User: The target is an invasion associated locus B family protein from Rhodospirillales.

Target sequence: MRWRGLLGGVMAALVSACLLQPAGAVDFSKSAADFGPEGAWSTQCDVDRMTDGKVCRLMIYRLFDDGKDVGFIALSVIPTGNDYHLFLTTSQGLVESCAIRVDRQPRIETHIATLNMCMFPNFMSGKVVDQFRNGASILVRVGFLRAGKRDIDFPLNGFSRNFEEMQRSLQ

Starting minibinder: MSEKVQEKLGRVFGKIFGALLDNGHYEEAVALVYAFHKKKDSPEELAKFLKEAAKEYGGDYEDLEEILEEVVDEFEEEDDD

Modelled complex:
């Protein structure tokens, strides 16, 4: 299975920002390969050498065959003040809703969705991070507006180490 | 919203979202998703919002402006139908 460029703009934007850099900004360029192997949690941090500012991404992704090309689903943890948001991004369609289920825990749903992504607020304050730290796997369901649903699993081994690494790096 | 409009909006959205993340503007990236979610049924409002975001965060803006103009043109054609 081979990673290919997306027909939509999301994956290019998530891994390449050269075209959108503001004046005087740090030059970051990233691709899916910068996030390590498929199905493994990865923390990637960069430091702006001029300002000592730190930028981190914590992500896991899966590839799938969508009938025409290689598609993806990714989970990302993004800091927001004293908490985090969990983002789900996909190479497909209009996302209407998403749900996650850690092991046999009750599912957590979100309807905060647009284009090819959805997000879950309150990752720490809602105790979702505790489920991730103590769990073995996540079942993710993406609900598409006209294409039904897609279920995909992610392992949770390695999550705690990567999350703590990101937290330390951003301090 | 047509698939063509969705693809073009997705490309512009993704470039801006990625630029926000790459520059540590995490709260702005989250705010962008919330704004898009609230405006998901209005391609014209999304295009206007993305133009403003691109002015603030974009370096080489011309590619985004061309894409956004195509989105607006397609919206006007749909209105005529």
């Amino acid at each position: 299975m081979r990673w290919r460029g997306l027909l939509g703009g999301v994956m290019a934007a998530l891994v390449s920002a050269c075209l959108l850099q503001p004046a005087g900004a740090v030059d970051f360029s990233k691709s899916a390969a910068d996030f390590g192997p498929e199905g493994a949690w990865s923390t990637q941090c960069d430091v702006d050498r001029m300002t000592d500012g730190k930028v981190c991404r914590l992500m896991i992704y899966r590839l799938f065959d969508d009938g025409k090309d290689v598609g993806f689903i990714a989970l990302s943890v993004i800091p927001t003040g004293n908490d985090y948001h969990l983002f789900l991004t996909t190479s497909q369609g209009l996302v209407e809703s998403c749900a996650i289920r850690v092991d046999r825990q009750p599912r957590i749903e979100t309807h905060i969705a647009t284009l090819n992504m959805c997000m879950f607020p309150n990752f720490m304050s809602g105790k979702v991070v505790d489920q991730f730290r103590n769990g073995a796997s996540i079942l993710v369901r993406v609900g598409f507006l006209r294409a039904g649903k897609r279920d995909i699993d992610f392992p949770l081994n390695g999550f705690s180490r990567n999350f703590e690494e990101m937290q330390r790096s951003l301090q | 919203m047509s698939e063509k409009v969705q693809e073009k909006l997705g490309r512009v959205f993704g470039k801006i979202f990625g630029a926000l993340l790459d520059n540590g503007h995490y709260e702005e990236a989250v705010a962008l998703v919330y704004a898009f979610h609230k405006k998901k049924d209005s391609p014209e409002e999304l295009a206007k919002f993305l133009k403003e975001a691109a002015k603030e965060y974009g370096g080489d803006y011309e590619d985004l402006e061309e894409i956004l103009e195509e989105v607006v043109d397609e919206f006007e054609e749909e209105d005529d139908d």

Reply: All structures and outcomes here are model predictions, not experimental results.

User: In the first trial, do the binder swaps N23Y and E27T make it a weaker binder?

Reply: Yes, it is predicted to be weaker, with no reliable pose. Glu27 rests on the target's Thr80 and hydrogen-bonds to the Gly81 backbone, while Asn23 only grazes the target. Shorter threonine may not reach as far, but either swap could be responsible. The starting design remains the baseline.

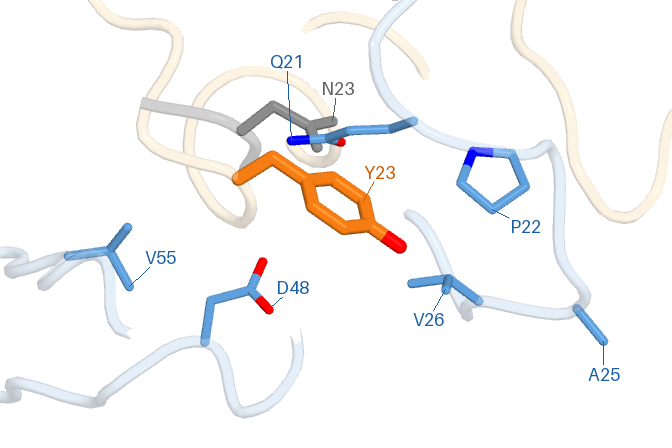
N23Y near the target's Pro22 and Val55, with the old side chain gray, the new one orange and target residues blue. Throughout, dashed lines are the polar contacts of just the one model drawn; a bond that most other predictions lack is treated as absent in the text.

User: Would one anticipate F36L binding less well than the baseline?

Reply: No, one would expect far better binding. On helix 2, Phe36 lies against the target's Thr114 and Leu115. Leu36 keeps Thr114 and adds a backbone hydrogen bond to it, and the binder's Leu9 moves onto Leu115. The smaller side chain may let the helices settle closer. F36L joins the baseline.

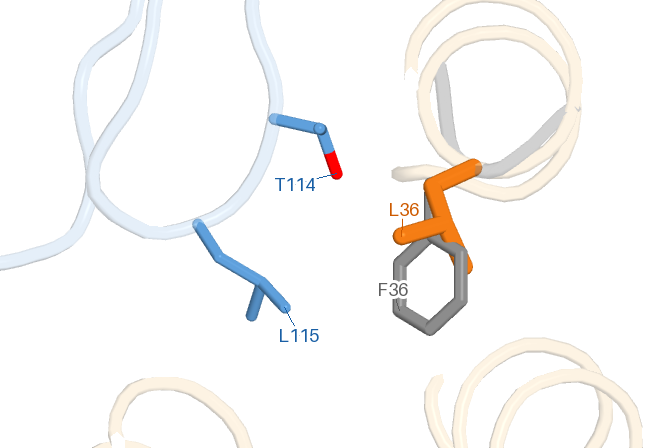
F36L beside the target's Thr114 and Leu115.

User: Does R11Q weaken binding?

Reply: No, predicted binding is about the same. Neither residue at this helix 1 position touches the target steadily. The pose shifts and the binder's Glu27 leaves the target's Thr80, at no evident cost. The baseline keeps Arg11.

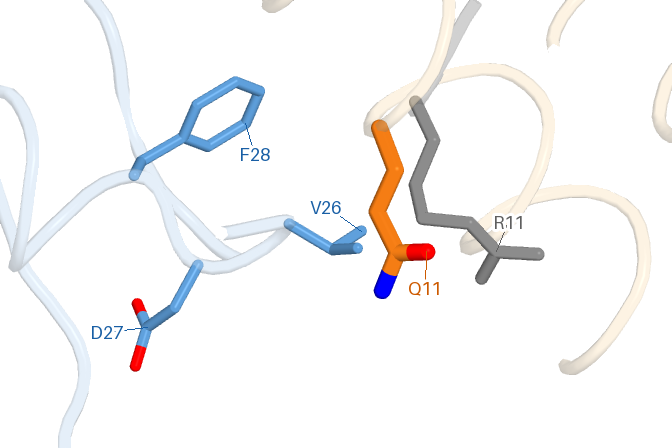
R11Q with the target's Val26, Asp27 and Phe28.

User: Could L21F with Y26E cost the binder some grip?

Reply: Yes, the modelled grip loosens greatly. Phe21 keeps leucine's contacts with the target's Arg57 and Ile78 and adds Val55. Tyr26 hydrogen-bonds to the target's Cys56 backbone and covers Ile78 and Pro79, whereas Glu26 only skims the area. A charged side chain probably suits that nonpolar patch poorly. Both swaps are dropped.

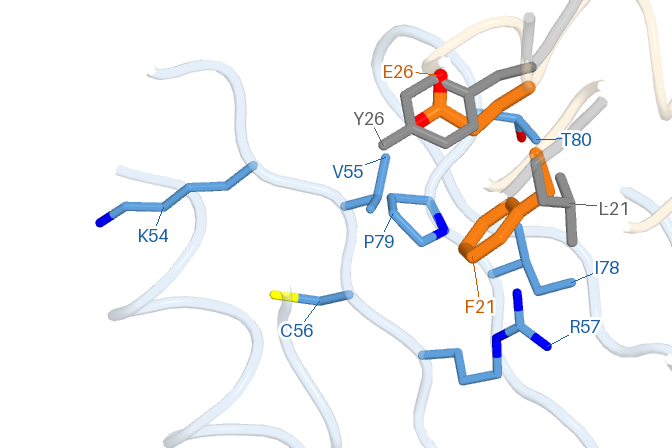
Y26E and L21F near the target's Cys56, Arg57, Ile78 and Pro79, with the old binder overlaid on the new pose.

User: Does L21F alone make a weaker binder?

Reply: Yes, weaker in the prediction, though less so than the pair, suggesting Y26E adds harm. Phe21 still meets the target's Arg57 and Ile78, but the binder shifts, losing Phe13's contact and Leu36's hydrogen bond with the target's Thr114. The ring may be too bulky, and Leu21 stays.

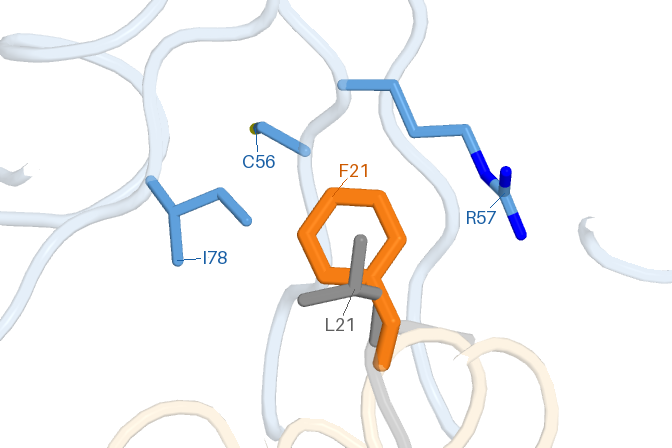
L21F beside the target's Arg57 and Ile78.

User: Would one expect F13I to bind less well?

Reply: Yes, it is expected to bind far less well. On helix 1, Phe13 spans the target's Thr114, Leu115 and Met117; isoleucine reaches only the latter two. That small difference hardly explains the drop, though branching next to the backbone may fit this helix poorly. The swap is discarded.

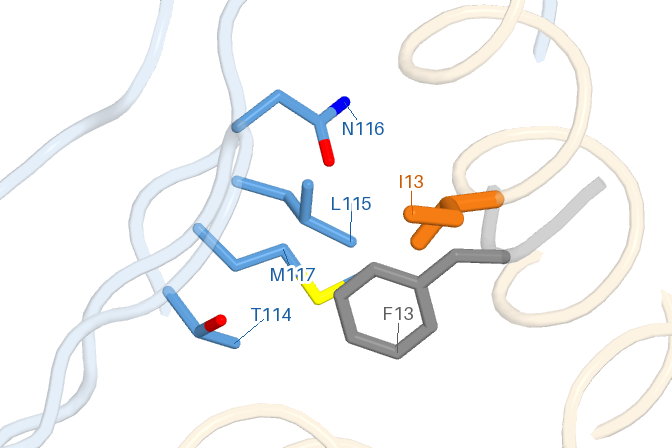
F13I with the target's Thr114, Leu115 and Met117.

User: Do A19E and L50D weaken binding?

Reply: Yes, severely in the prediction, which finds no dependable pose. Ala19 has no steady target contact, and Leu50 on helix 3 just brushes the target's Leu115. Lost contacts explain little, so the new charges may disturb the binder itself. Neither is kept.

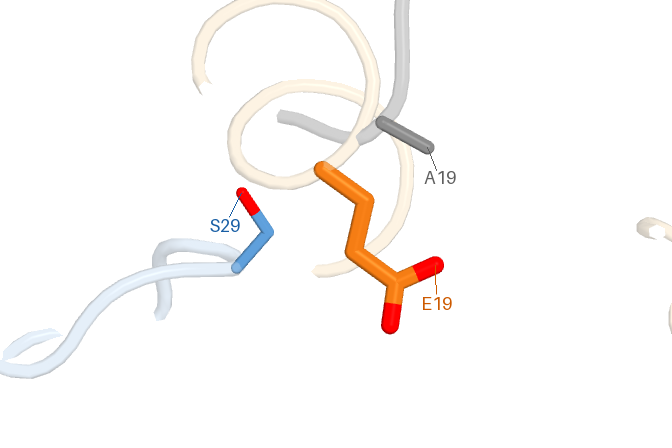
A19E near the target's Ser29, with the variant overlaid on the earlier pose.

User: Could Q6I, K15R and L50F loosen the grip?

Reply: Yes, the computed grip loosens. Ile6 keeps glutamine's contact with the target's Leu94 and adds Gly93, while positions 15 and 50 remain marginal. The shifted binder picks up the target's Val10, Ala13 and Leu14, but its Leu21 loses the target's Arg57. No single swap can be blamed, and the baseline stands.

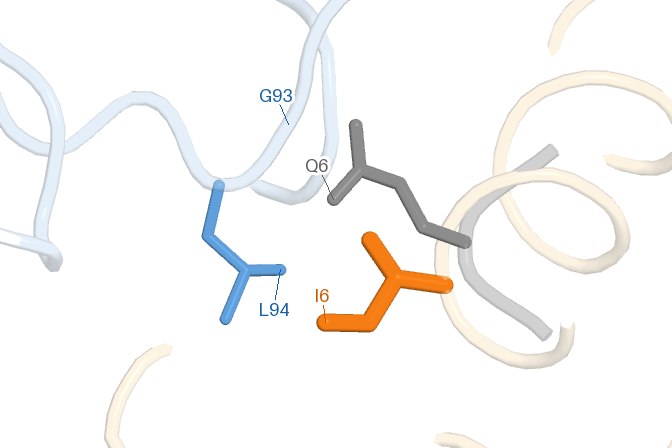
Q6I beside the target's Gly93 and Leu94, with the old binder overlaid on the new pose.

User: Is the binder weaker with G10A and F13H?

Reply: Not weaker, just equivalent in the prediction. Ala10 sits against the target's Asn116, which glycine only grazes. His13 holds the target's Leu115 and Met117, but both its Thr114 contact and Leu36's hydrogen bond there are gone. Gains and losses may cancel. The baseline is unchanged.

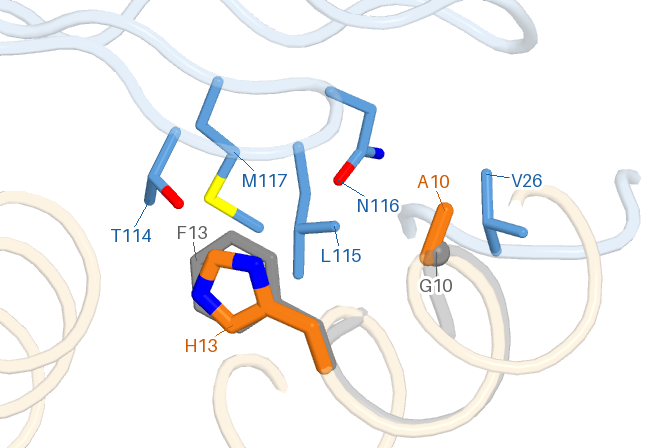
F13H and G10A near the target's Leu115, Asn116 and Met117, with the old binder overlaid on the new pose.

User: Would one anticipate L50D alone binding less well?

Reply: Yes, predicted binding is far weaker, again without a credible pose, so this swap could account for the earlier result with A19E. Leu50 hardly meets the target's Leu115; it more likely supports the binder's core, where a charge would be costly. Leu50 stays.

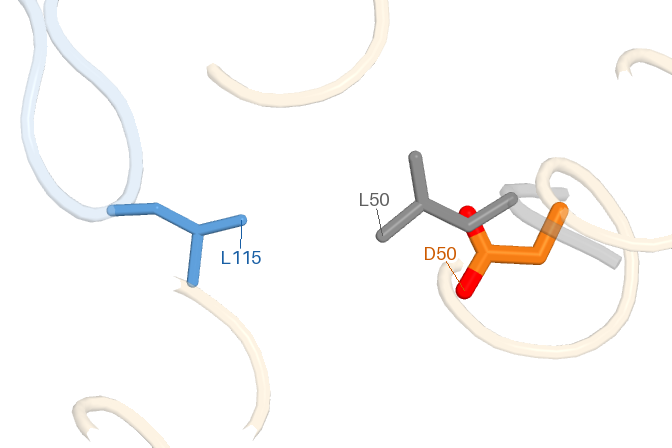
L50D near the target's Leu115, with the variant overlaid on the earlier pose.

User: Do K15R, E27S and L46Y weaken binding?

Reply: Yes, predicted binding falls sharply. Arg15, like lysine, only skims the target. Ser27 loses glutamate's hold on the target's Thr80 and Gly81. Tyr46 turns leucine's faint contacts into a hydrogen bond with the target's Thr114 and packing against Leu115, but the binder's Leu36 loses its Thr114 bond. Shortening Glu27 is one plausible cause. All three are dropped.

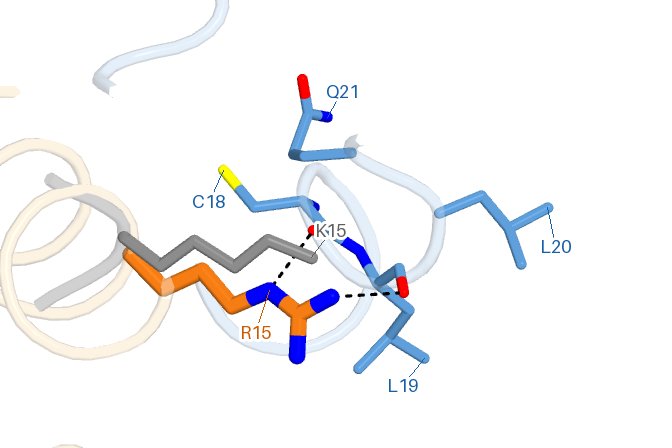
K15R near the target's Leu19 and Leu20, with the old binder overlaid on the new pose.

User: Could F13V, V30A and K40T cost some grip?

Reply: Yes, the modelled grip is far looser, with no trustworthy pose. Besides Phe13's contacts, Val30's with the target's Thr80, His85 and Met119 are at stake; Lys40, in a loop, is peripheral. Shrinking two nonpolar anchors probably leaves gaps. The baseline holds.

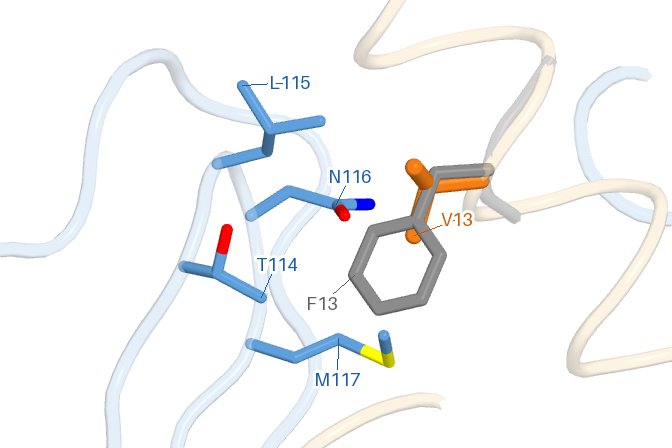
F13V with the target's Thr114, Leu115 and Met117.

User: Do L21I, D22L and L46A make a weaker binder?

Reply: Yes, a weaker one is predicted. Ile21 keeps the target's Ile78 but loses Arg57, and uncharged Leu22 cannot form aspartate's salt bridge to that arginine. Ala46 gives up only faint contacts. Releasing Arg57 at two positions is a likely cause. None is carried forward.

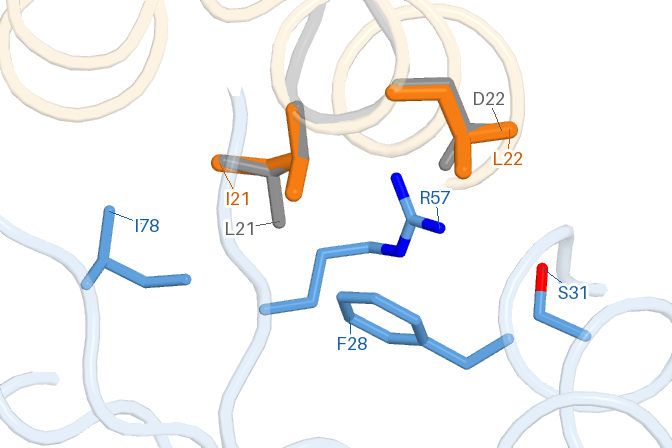
D22L and L21I near the target's Arg57 and Ile78, with the old binder overlaid on the new pose.

User: Would one expect Q6L with F13L to bind less well?

Reply: No, better binding is expected. Leu6 adds the target's Leu115 to glutamine's Leu94 contact, and Leu13 keeps Leu115 and Met117. The binder's Glu3 and Glu7 now reach Leu94, and Glu3 forms a salt bridge with the target's Arg146. Leu36's hydrogen bond goes, so it appears dispensable. Leu13 also misses Thr114, suggesting isoleucine's trouble is shape rather than that contact. Both swaps enter the baseline, with credit undivided.

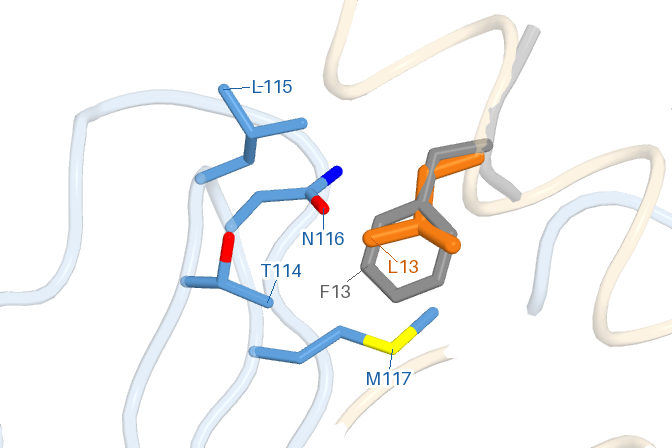
F13L with the target's Thr114, Leu115 and Met117.

User: Do F17Y and G24K weaken binding?

Reply: Yes, according to the prediction. Phe17 nestles among the target's Ile78, Phe87 and Met117; tyrosine trades Ile78 for Thr89. Lys24, in a loop, firms up contact with the target's Val55, while the binder's Tyr34 loses the target's His85. The hydroxyl may be unwelcome in a nonpolar patch, though it isn't tested alone. Neither is adopted.

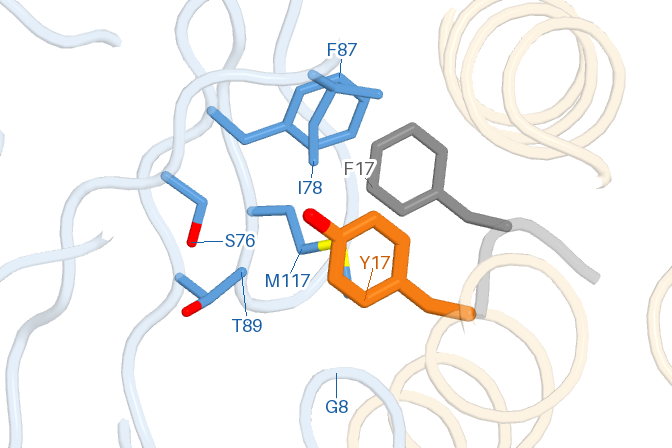
F17Y among the target's Ile78, Phe87, Thr89 and Met117.

User: Could G18M loosen the grip?

Reply: Yes, the computed grip loosens. Gly18 lies close to the target's Ser29 and Arg57. Methionine reaches the target's Val26 and Phe28, but the binder shifts, its Leu21 leaving Arg57 and its Glu7 leaving Leu94. Glycine probably lets helix 1 sit close, and it stays.

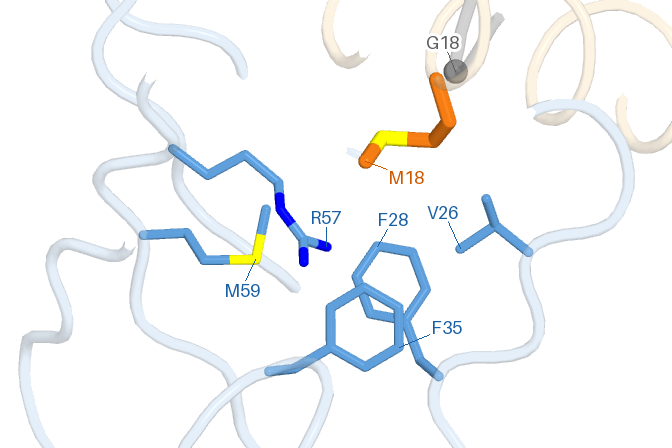
G18M near the target's Val26, Phe28 and Arg57, with the old binder overlaid on the new pose.

User: Is the binder weaker with L9N and D22E?

Reply: Yes, far weaker in the prediction, with no convincing pose. Leu9 covers the target's Leu115, and Asp22 bonds to the target's Ser29, Lys30 and Arg57. Asparagine is polar, and glutamate keeps the charge but is longer; either could spoil the fit. The baseline stands.

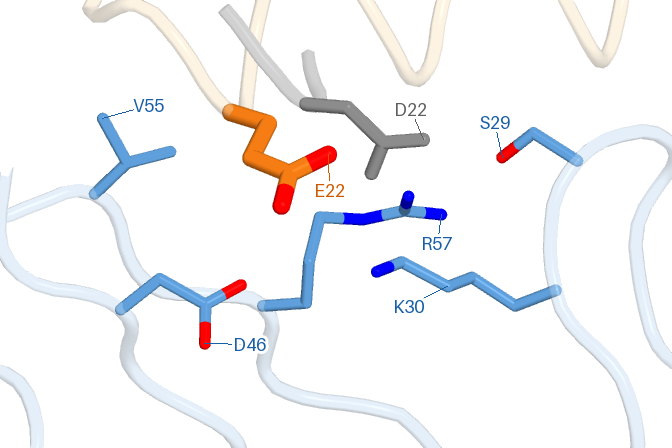
D22E near the target's Ser29, Lys30 and Arg57, with the variant overlaid on the earlier pose.

User: Would one anticipate K15N, L20M and L46Q binding less well?

Reply: No, better binding is predicted. Position 15 still only grazes the target's Phe28, and position 20 has no steady contact either way. Gln46 hydrogen-bonds to the target's Thr114, which leucine cannot do with its side chain. That may help, but it isn't isolated, and Tyr46 makes such a bond in a poorer variant. All three join the baseline.

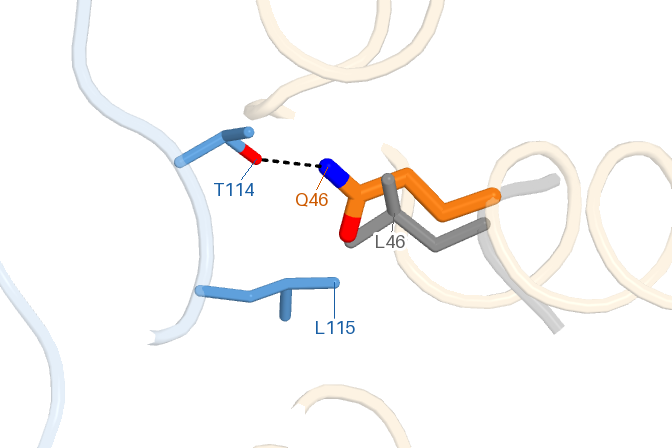
L46Q beside the target's Thr114 and Leu115.

User: Which design is best overall?

Reply: This latest baseline, carrying Q6L, F13L, K15N, L20M, F36L and L46Q. It is predicted to bind far better than the start, with a confidently modelled interface.

Final sequence: MSEKVLEKLGRVLGNIFGAMLDNGHYEEAVALVYALHKKKDSPEEQAKFLKEAAKEYGGDYEDLEEILEEVVDEFEEEDDD

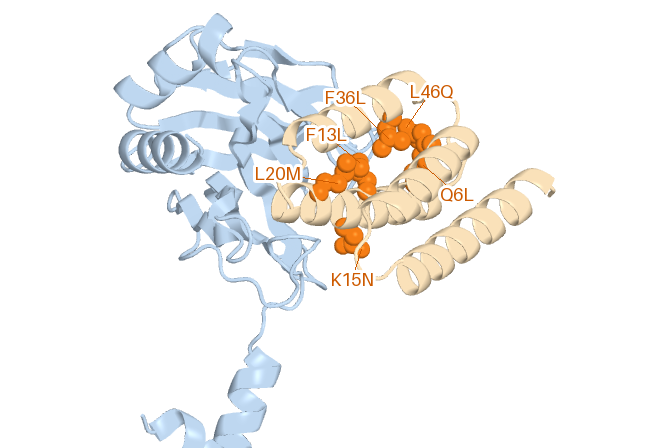
The final complex, target pale blue and binder pale orange, with side chains that differ from the start as orange spheres.

User: What does this target want from a binder?

Reply: The predictions favor a nonpolar face on helix 1: Leu6, Leu9 and Leu13 around the target's Leu115, and Phe17 and Leu21 across its Ile78, Phe87 and Met117 patch. On helix 2, Tyr26, Val30, Val33, Tyr34 and His37 extend the cover over the target's Pro79, His85, Ile112 and Met119, with leucine preferred to phenylalanine at 36.

The favored design also has polar anchors: acidic Asp22 for the target's Lys30 and Arg57, Glu3 for its Arg146, long Glu27 for its Gly81 backbone and Gln46 for its Thr114.

Single swaps argue against isoleucine at 13, methionine at 18, phenylalanine at 21 and aspartate at 50. Combined swaps suggest, less firmly, avoiding a charge at 26, shorter residues at 27 and 30, and replacements for Leu9, Phe17 or Asp22.